Researcher: The target is a phosphohydrolase from an unclassified Caudoviricetes virus: MQRDFIETWSGVNLYMPDPDPESILIEDIAHALSKVCRFAGHVDRFYSVAEHSIHVSYAVPPEHALQALLHDATEAYLCDIPTPFKRMIPAYAELEDNLWAVIAEKYGVPFKLHETVKLADRMLLLSERDALKEHSKRQWPAEYENHRRWEGFYEMNLTQEQTARVFLLRFAKLASGE

The starting antibody Fv, numbered sequentially along each chain: VH: EVQLVESGGGLIQPGGSLRLSCVVSGFNLSTAIMSWIRQAPGKGLEWVSVIVTKYNILYADSVKGRFTISRDSSQNTLYLQMNSLRAEDTAVYYCARRYRRRFAWGQGTLVTVSS VL: DIQMTQSPSPLSASVGDRVTITCQASQDVEDALNWYQQKPGKAPKLLIHDATKLEAGVPSRFSGSGSGTDFTFTISSLQPEDIATYYCQQPLDRRVTFGGGTKVEIK

Predicted complex (target, then binder):
């Protein structure tokens, strides 16, 4: 695969497909995720991957909270592609896995997502859809509608910059082991 | 070529303070994952501290509150400030750089805490 | 913290013998397992990373296997220069931990 890069917010070049862990900065992740929209923007108002990630970190047991906070961190560099379309692009999934492996290794979380993180992510998907798609209210197939919502969900109503700061504060608390 | 050279070890009495230095080359210290790992005489290896980012610094429970890891990228130097030293802190202290899951080690510097 | 239990300790063998050292983690560490060789007065030398991958320049008589919680380090034919203490290490989380070590001696 041909090697190429993106320039990050901090001015670092991140090369793919084999990213350098020393080019990955949590400040860049927080900044970028606060500006990446969920649902490809097909919601009533802006809702960031950063806000989603903060919520998922609270919806899991504390020992999995850091993995939960970081579970979508690859999207700081690769954007949020809808799952149905991602399945059509195997090379993109490989890039995402390569980048996740480096992020997970850097911040000391397992590569394999814990089942509580997967459950929380699914619960938040439904809570977010319910809150952010009020104008259509179309029902999804029963297999999706049967999943539990997370009752702790609320919209933070923060600016993108404030959301990035909240993400960093959450990271600092979880990463310190305090 | 990655190089790590520790210094600052020596003999110190219990309750004393000592600062270890690790001068590095061959990589960018400001973005590197840096660790201190120690080995008491005749014993195994024990992790002491790691600095990943300014938001992500960890200490072994046995040294938390007494030891401080820091770095000065302008001097290419990693530090370990050791306060309130105890006899059980006697060890060879290694500076280590982590890249992915691999570690590069310095030669170590001996700290002896004795009355 | 993830506890690493290493055996045997110590170990004596003859030149040419197959030597096997095991390492058990208290929880699943995936393939995040390193093996080190340490000779007296020297820093540890990384031989194997990610459970099975040899570092450049490491002789092929050294190998590693396993995943999850149970790992094995093997010297296929022990040589005199292999006298050392061997350590396993999990680098999965930021609080890395080491096995207690296995001192290998020649009879």
């Amino acid at each position: 695969m041909q090697r190429d890069f993106i320039e990050t917010w901090s001015g670092v070049n991140l090369y793919m497909p084999d990213p350098d862990p020393e080019s990955i900065l949590i400040e860049d992740i927080a900044h970028a995720l606060s500006k990446v929209c969920r649902f490809a923007g097909h919601v009533d108002r802006f809702y960031s991957v950063a806000e989603h990630s903060i919520h998922v970190s609270y919806a899991v047991p504390p020992e999995h909270a850091l993995q939960a906070l970081l579970h979508d961190a690859t999207e700081a560099y690769l954007c949020d592609i809808p799952t149905p379309f991602k399945r059509m692009i195997p090379a993109y999934a490989e890039l995402e896995d390569n980048l996740w492996a480096v992020i997970a290794e850097k911040y000391g979380v397992p590569f394999k997502l814990h089942e509580t993180v997967k459950l929380a992510d699914r619960m938040l998907l439904l809570s977010e859809r319910d809150a952010l798609k009020e104008h259509s209210k179309r029902q999804w197939p029963a297999e999706y509608e049967n999943h539990r919502r997370w009752e702790g969900f609320y919209e933070m109503n923060l600016t993108q910059e404030q959301t990035a700061r909240v993400f960093l504060l959450r990271f600092a608390k979880l990463a310190s082991g305090e | 070529e990655v190089q790590l050279v520790e210094s600052g070890g020596g003999l110190i009495q219990p309750g004393g303070s000592l600062r270890l230095s690790c001068v590095v080359s061959g990589f960018n210290l400001s973005t590197a994952i840096m660790s201190w790992i120690r080995q008491a005489p005749g014993k195994g290896l024990e992790w002491v501290s790691v600095i990943v980012t300014k938001y992500n610094i960890l200490y072994a429970d046995s040294v938390k509150g007494r030891f401080t890891i820091s770095r000065d990228s302008s001097q290419n130097t990693l530090y370990l400030q050791m306060n309130s030293l105890r006899a059980e802190d006697t060890a060879v202290y290694y500076c280590a750089r982590r890249y992915r899951r691999r570690f590069a080690w310095g030669q170590g510097t001996l700290v002896t805490v004795s009355s | 913290d993830i506890q690493m239990t290493q055996s045997p300790s110590p170990l004596s063998a003859s030149v040419g013998d197959r030597v096997t050292i095991t390492c058990q983690a208290s929880q699943d560490v995936e393939d995040a397992l390193n093996w080190y060789q340490q000779k007296p007065g020297k820093a540890p030398k990384l031989l194997i990373h990610d459970a099975t991958k040899l570092e450049a320049g490491v002789p092929s008589r050294f190998s590693g296997s396993g995943s999850g919680t149970d790992f094995t380090f093997t010297i296929s034919s022990l040589q005199p220069e292999d006298i050392a203490t061997y350590y396993c290490q999990q680098p999965l989380d930021r609080r890395v931990t080491f096995g207690g070590g296995t001192k290998v001696e020649i009879k």

Modeller: All structures and binding outcomes here come from prediction, not measurement.

Researcher: Would a mutant with glutamine in place of VH Ile57 and tyrosine in place of VH Arg97 bind less well than the starting design, our reference?

Modeller: Yes, far less well, by prediction, with no reliable pose. Ile57 only grazes the target's Ser176, but Arg97, in CDR-H3, forms a salt bridge with its Glu22. Uncharged tyrosine cannot, which may contribute.

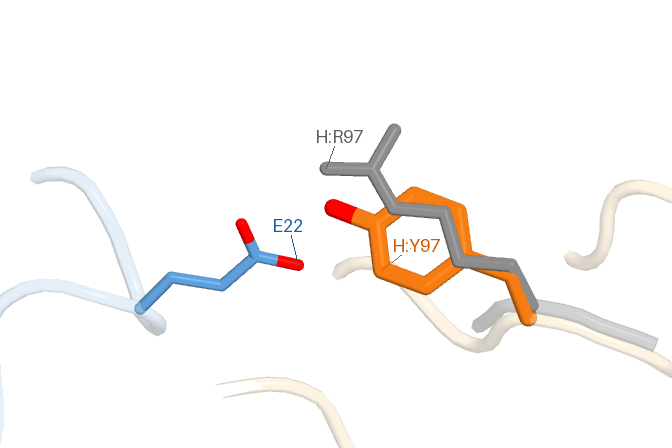
Tyrosine (orange) in place of VH Arg97 (gray), overlaid on the reference pose, with the target's Glu22 (blue). Each close-up shows one of several predicted models, with close polar atoms joined by dashes; the text follows the consensus of the predictions, so the two can differ.

Researcher: Are threonine in place of VH Ile33, isoleucine in place of VH Tyr55 and arginine in place of VH Ile57 expected to enhance or reduce affinity?

Modeller: Expected to reduce it greatly, and the pose is uncertain. In the reference, Ile33 rests against the target's Lys106, and Tyr55, in CDR-H2, spans its Ile26, Glu27, Phe171 and Ala172. Smaller side chains probably cover less of this helical surface.

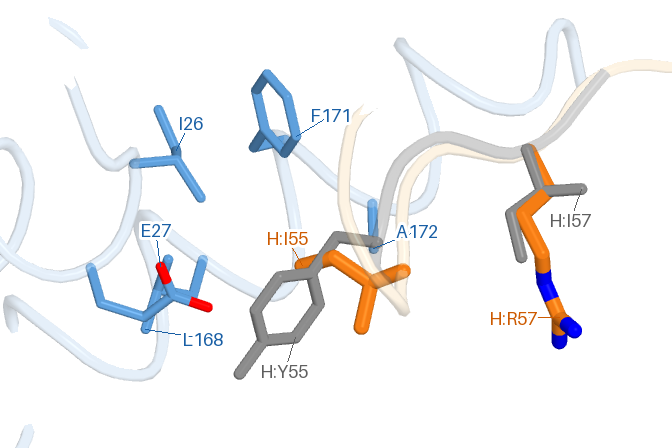
Isoleucine and arginine in place of VH Tyr55 and Ile57, with target residues including Ile26, Glu27 and Phe171.

Researcher: Can tyrosine in place of VH Thr31, with asparagine in place of VH Tyr99, out-bind the reference?

Modeller: No, it is predicted to fall far short, without a dependable pose. Thr31 lies against the target's Glu22, while Tyr99 hydrogen-bonds to its Asp20 and covers Asp20 and Pro21. Asparagine lacks a ring to lay against proline, though either mutation could be responsible.

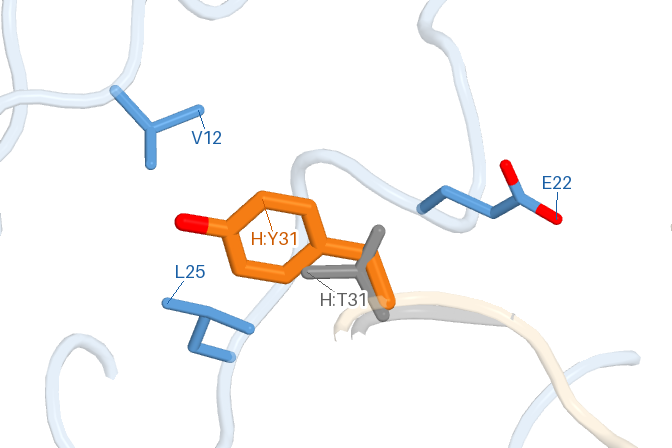
Tyrosine in place of VH Thr31, overlaid on the reference pose, with the target's Val12, Glu22 and Leu25.

Researcher: What are serine in place of VL Asp93 and glutamine in place of VL Arg94 likely to do to binding?

Modeller: Likely enhance it greatly, the prediction says, so this mutant becomes the reference. In CDR-L3, Ser93 skims the target's Gly108 just as aspartate does. Arg94 hydrogen-bonds to the backbone of the target's Ala175, whereas Gln94 bonds to that of Lys106 and keeps contact with Tyr107, which VH Val52 loses. A shorter, neutral side chain may suit this helix end, but Ser93 could share the credit.

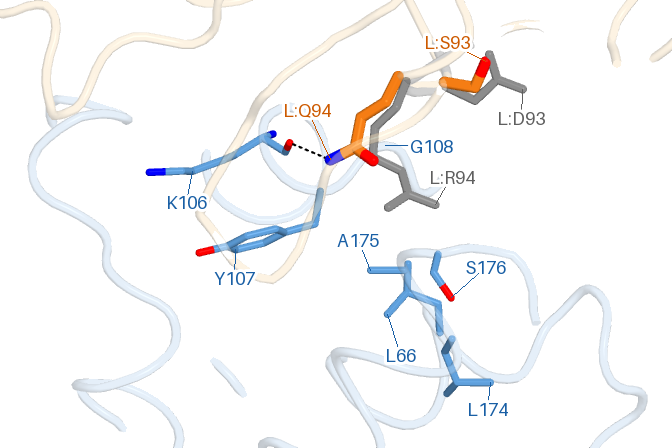
Serine and glutamine in place of VL Asp93 and Arg94, with target residues including Lys106, Tyr107 and Ala175.

Researcher: Would isoleucine in place of VH Asn56 and histidine in place of VH Tyr99 weaken binding against this reference?

Modeller: Yes, sharply, in the prediction, and no clear pose emerges. Asn56 sits against the target's Phe171 and Ala175, and Tyr99 now covers its Asp20, Pro21 and Glu22. Histidine's smaller ring may fill that space less well.

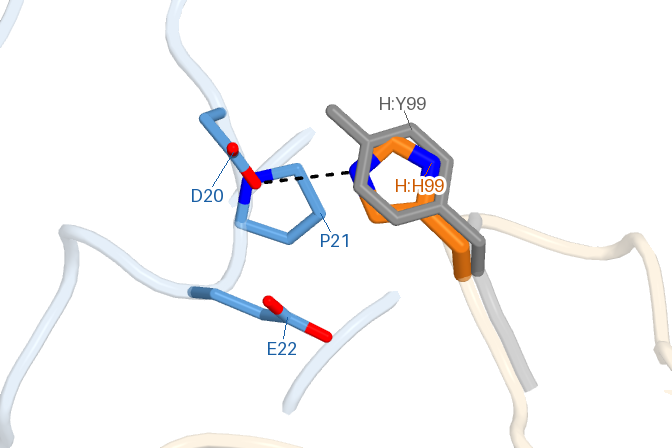
Histidine in place of VH Tyr99, with the target's Asp20, Pro21 and Glu22.

Researcher: Are glutamine in place of VH Thr31 and valine in place of VH Tyr99 expected to raise or lower affinity?

Modeller: Expected to lower it a lot. Gln31 keeps contact with the target's Glu22, but Val99 merely brushes Pro21 and cannot hydrogen-bond to Asp20. VH Arg100 also loses its salt bridge with the target's Asp18. That suggests valine is too short and nonpolar here.

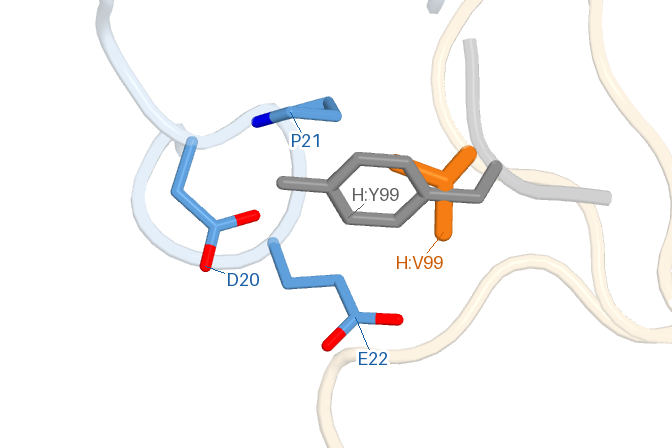
Valine in place of VH Tyr99, with the target's Asp20, Pro21 and Glu22.

Researcher: Can tyrosine in place of VH Asn28, with phenylalanine in place of VH Ala32, beat the reference?

Modeller: No, it is predicted to trail badly, with an uncertain pose. Both original residues only graze the target's Glu22, so lost contacts explain little. Two bulky rings might crowd or reshape CDR-H1.

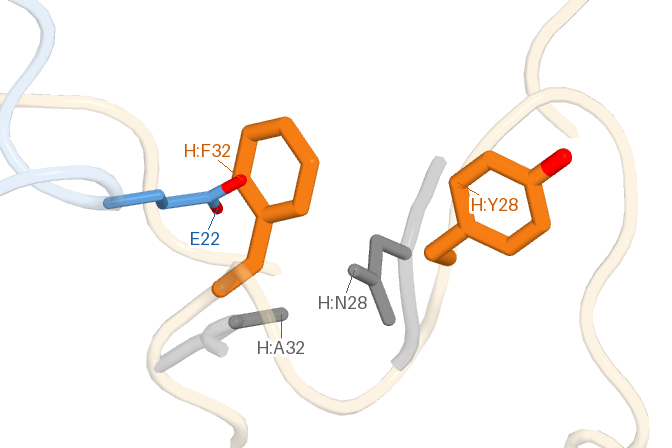
Tyrosine and phenylalanine in place of VH Asn28 and Ala32, overlaid on the reference pose, with the target's Glu22.

Researcher: What is likely with isoleucine in place of VH Asn56, histidine in place of VH Tyr99 and isoleucine in place of VL Val29?

Modeller: Much weaker predicted binding, again without a trustworthy pose. Val29 has no stable contact with the target, and enlarging it does not rescue the VH pair.

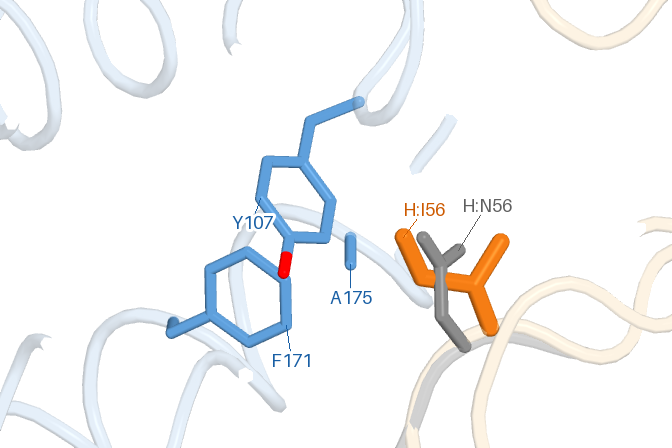
Isoleucine in place of VH Asn56, with the target's Tyr107, Phe171 and Ala175.

Researcher: Would that same VH pair, with valine in place of VL Pro91, bind less well than the reference?

Modeller: Yes, far less well, as modelled. Ile56 adds the target's Tyr107 to Phe171 and Ala175. His99 keeps the hydrogen bond to the target's Asp20 but no longer packs against it. Neither residue at VL 91 makes lasting contact. These small differences do not explain so large a drop.

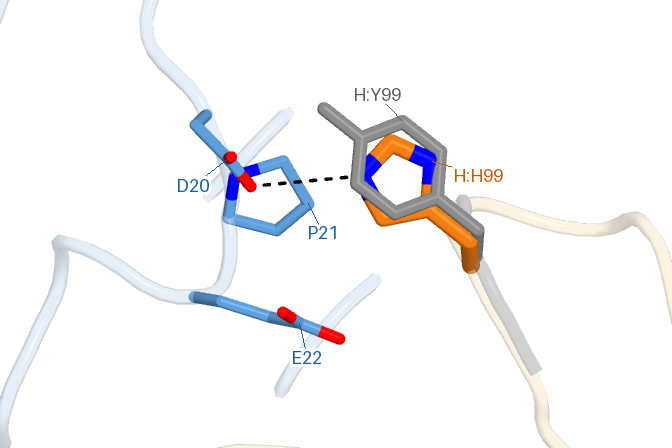
Histidine in place of VH Tyr99, beside the target's Asp20, Pro21 and Glu22.

Researcher: Are phenylalanine in place of VH Arg101 and alanine in place of VL Asp28 expected to help or hurt affinity?

Modeller: Expected to hurt it severely, leaving no reliable pose. Arg101 lies along the target's Glu105 and pairs with its charge, which phenylalanine cannot do. Asp28 has no regular target contact, so the salt bridge is the likelier loss.

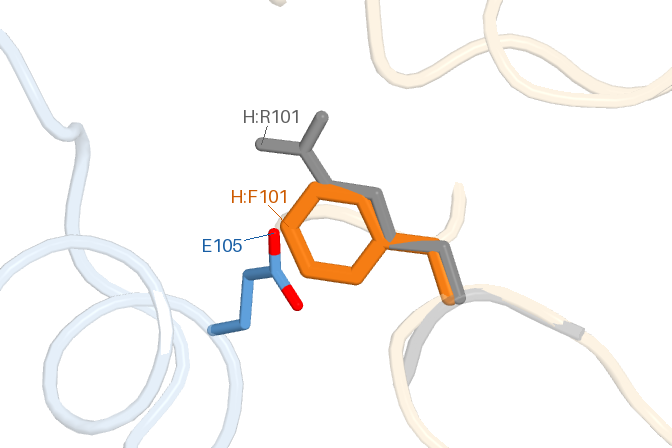
Phenylalanine in place of VH Arg101, overlaid on the reference pose, with the target's Glu105.

Researcher: Can tryptophan in place of VH Tyr55, valine in place of VH Asn56 and lysine in place of VH Arg101 out-bind the reference?

Modeller: No, the prediction falls far short and gives no firm pose. Tryptophan may be too large for Tyr55's site, and lysine keeps the charge facing the target's Glu105 but lacks arginine's broad hydrogen-bonding tip. Valine's part cannot be separated from theirs.

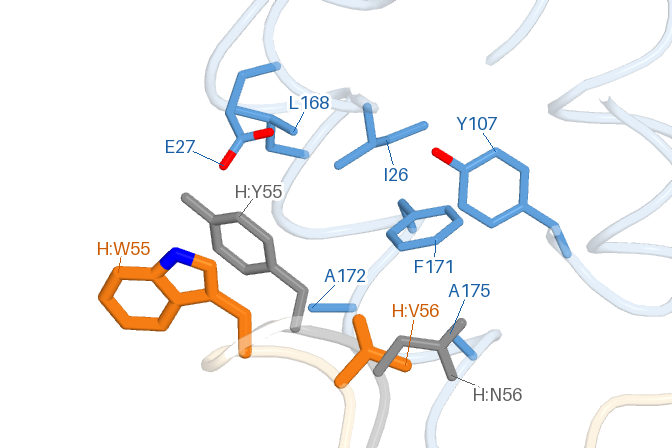
Tryptophan and valine in place of VH Tyr55 and Asn56, overlaid on the reference pose, with target residues including Ile26, Phe171 and Ala175.

Researcher: What are asparagine in place of VH Tyr55, tyrosine in place of VH Asn56 and lysine in place of VH Arg97 likely to do?

Modeller: Likely diminish predicted binding greatly. Lys97 keeps the salt bridge with the target's Glu22, and Tyr56 gains packing and a backbone hydrogen bond with its Tyr107. But Asn55 gives up tyrosine's whole patch and just grazes the target's Ala175. The pose shifts, costing VH Leu58 and Tyr99 contacts. A ring at 56 apparently cannot substitute for one at 55.

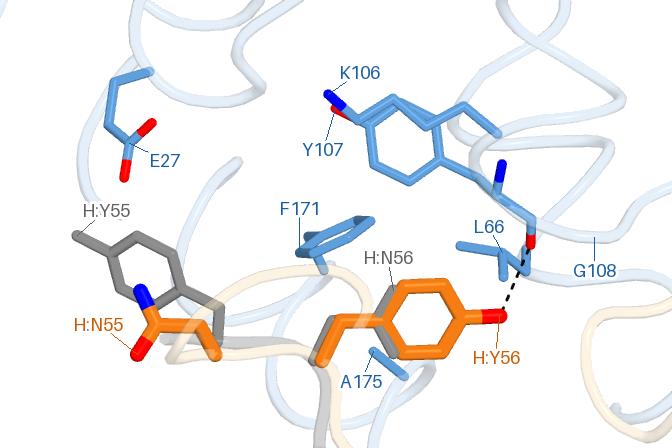
Asparagine and tyrosine in place of VH Tyr55 and Asn56, with target residues including Tyr107, Phe171 and Ala175.

Researcher: Would tyrosine in place of VH Asn56, tryptophan in place of VH Tyr99 and serine in place of VL Leu92 bind less well?

Modeller: Yes, far less well, by prediction. Tyr56 bonds to the backbone of the target's Tyr107 but leaves Phe171. Trp99 holds the target's Asp20 but leaves Glu22, and Ser92 drops leucine's contact with its Pro110. The binder moves, and VL Glu30 loses part of its grip on that loop. Both Tyr56 mutants shift, suggesting the ring is too bulky.

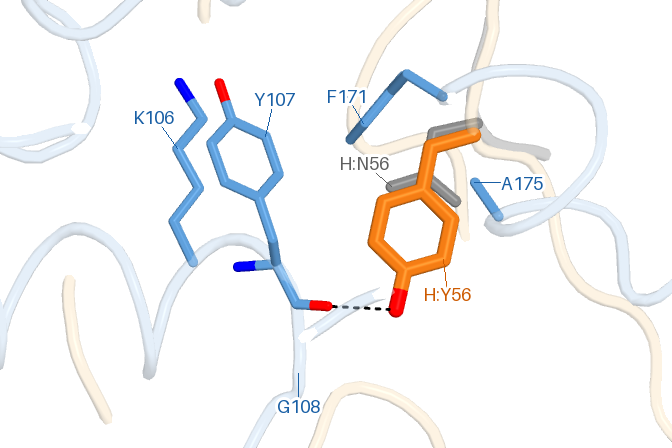
Tyrosine in place of VH Asn56, with target residues including Tyr107, Phe171 and Ala175.

Researcher: Are aspartate in place of VH Thr53, isoleucine in place of VH Asn56 and isoleucine in place of VL Val29 expected to enhance or reduce affinity?

Modeller: Expected to enhance it, making this the reference. Ile56 adds the target's Tyr107 to Phe171 and Ala175, a largely hydrophobic patch that plausibly suits it. Asp53 newly brushes the target's Ile26 and Tyr107, Ile29 stays off the interface, and VH Arg100 loses its bridge to the target's Asp18. The earlier Ile56 mutants all carry His99, which may mask a benefit, though no mutation is isolated here.

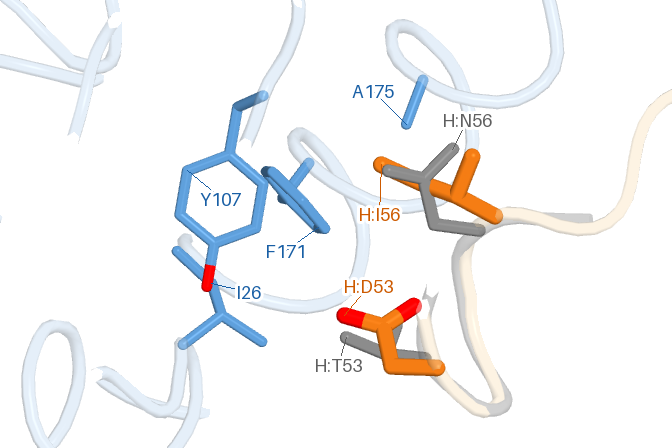
Aspartate and isoleucine in place of VH Thr53 and Asn56, with the target's Ile26, Tyr107, Phe171 and Ala175.

Researcher: Can asparagine in place of VH Ile56, with histidine in place of VH Tyr99, out-bind this reference?

Modeller: No, it is predicted to fall short. Asn56 retains only the target's Ala175, and His99 bonds to its Asp20 without packing there. VH Arg100 trades the target's Val102 and Glu105 for Asp18 and the Pro19 backbone. Thinner packing at both mutated sites may be the cause.

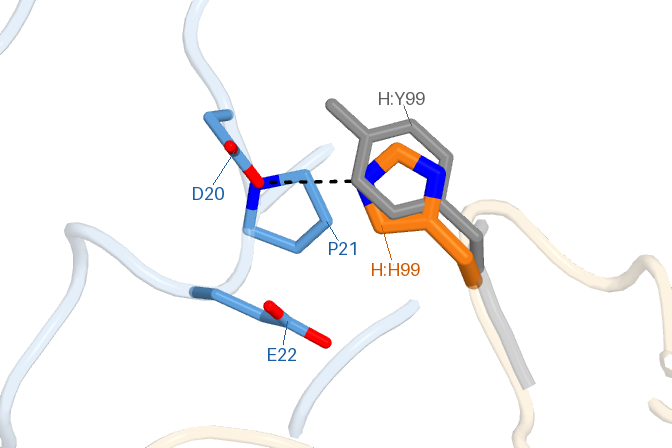
Histidine in place of VH Tyr99, near the target's Asp20, Pro21 and Glu22.

Researcher: What are leucine in place of VH Ile56, asparagine in place of VL Gln94 and proline in place of VL Val96 likely to do?

Modeller: Likely diminish binding, as computed. Leu56 and Asn94 both lose the target's Tyr107, although Asn94 keeps the Lys106 backbone bond. Neither residue at VL 96 holds the target. VH Thr31 and Asp53 gain backbone hydrogen bonds, but VH Arg100 leaves the target's Val102 and Glu105. Side-chain shape and reach seem to matter around Tyr107.

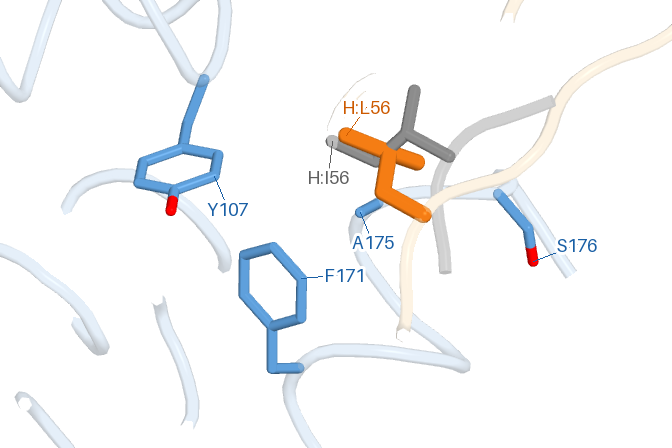
Leucine in place of VH Ile56, with the target's Tyr107, Phe171, Ala175 and Ser176.

Researcher: Would arginine in place of VH Thr31, leucine in place of VH Ile33 and serine in place of VL Leu92 bind less well?

Modeller: Yes, far less well, in the prediction. Arg31 gains the target's Val12 and a bond to its Glu22 backbone, and Leu33 keeps Lys106. But Ser92 and VL Glu30 both lose the target's Pro110, while VH Arg100 again swaps Val102 and Glu105 for Asp18. The gains, including a salt bridge from VH Lys64 to the target's Glu178, evidently do not compensate.

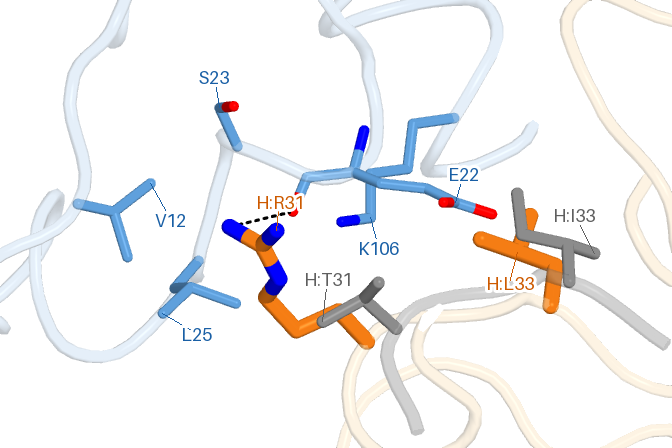
Arginine and leucine in place of VH Thr31 and Ile33, with target residues including Val12, Glu22 and Lys106.

Researcher: Which design is best overall?

Modeller: The one carrying VH Asp53 and Ile56 with VL Ile29, Ser93 and Gln94. Its modelled interface is confident, and it is predicted to bind far better than the start: VH: EVQLVESGGGLIQPGGSLRLSCVVSGFNLSTAIMSWIRQAPGKGLEWVSVIVDKYIILYADSVKGRFTISRDSSQNTLYLQMNSLRAEDTAVYYCARRYRRRFAWGQGTLVTVSS VL: DIQMTQSPSPLSASVGDRVTITCQASQDIEDALNWYQQKPGKAPKLLIHDATKLEAGVPSRFSGSGSGTDFTFTISSLQPEDIATYYCQQPLSQRVTFGGGTKVEIK

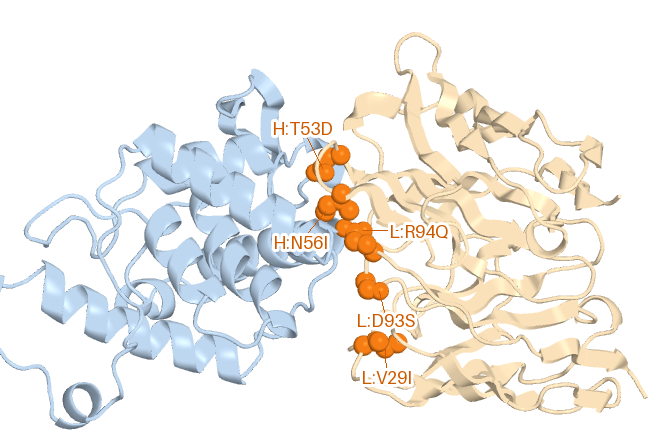
The final complex, with the target pale blue, the binder pale orange and side chains that differ from the start as orange spheres.

Researcher: What does this target want from a binder?

Modeller: The predictions favor positive charge facing its acids: VH Arg97 at Glu22, and VH Arg100 and Arg101 at Glu105. They favor tyrosine at VH 55, covering the target's Ile26 and Phe171 and bonding to Glu27, and at VH 99, covering its Pro21 and bonding to Asp20.

Around the target's Tyr107, they favor hydrophobic isoleucine at VH 56 and neutral glutamine at VL 94, which reaches the Lys106 backbone. The target's Pro110 loop suits VL Leu92 for packing and VL Glu30 for backbone hydrogen bonds.

They disfavor replacing either tyrosine, adding bulk at VH 31 or a ring at VH 56, shrinking VL Leu92, and removing those positive charges. Every mutant combines mutations, so these preferences are inferences.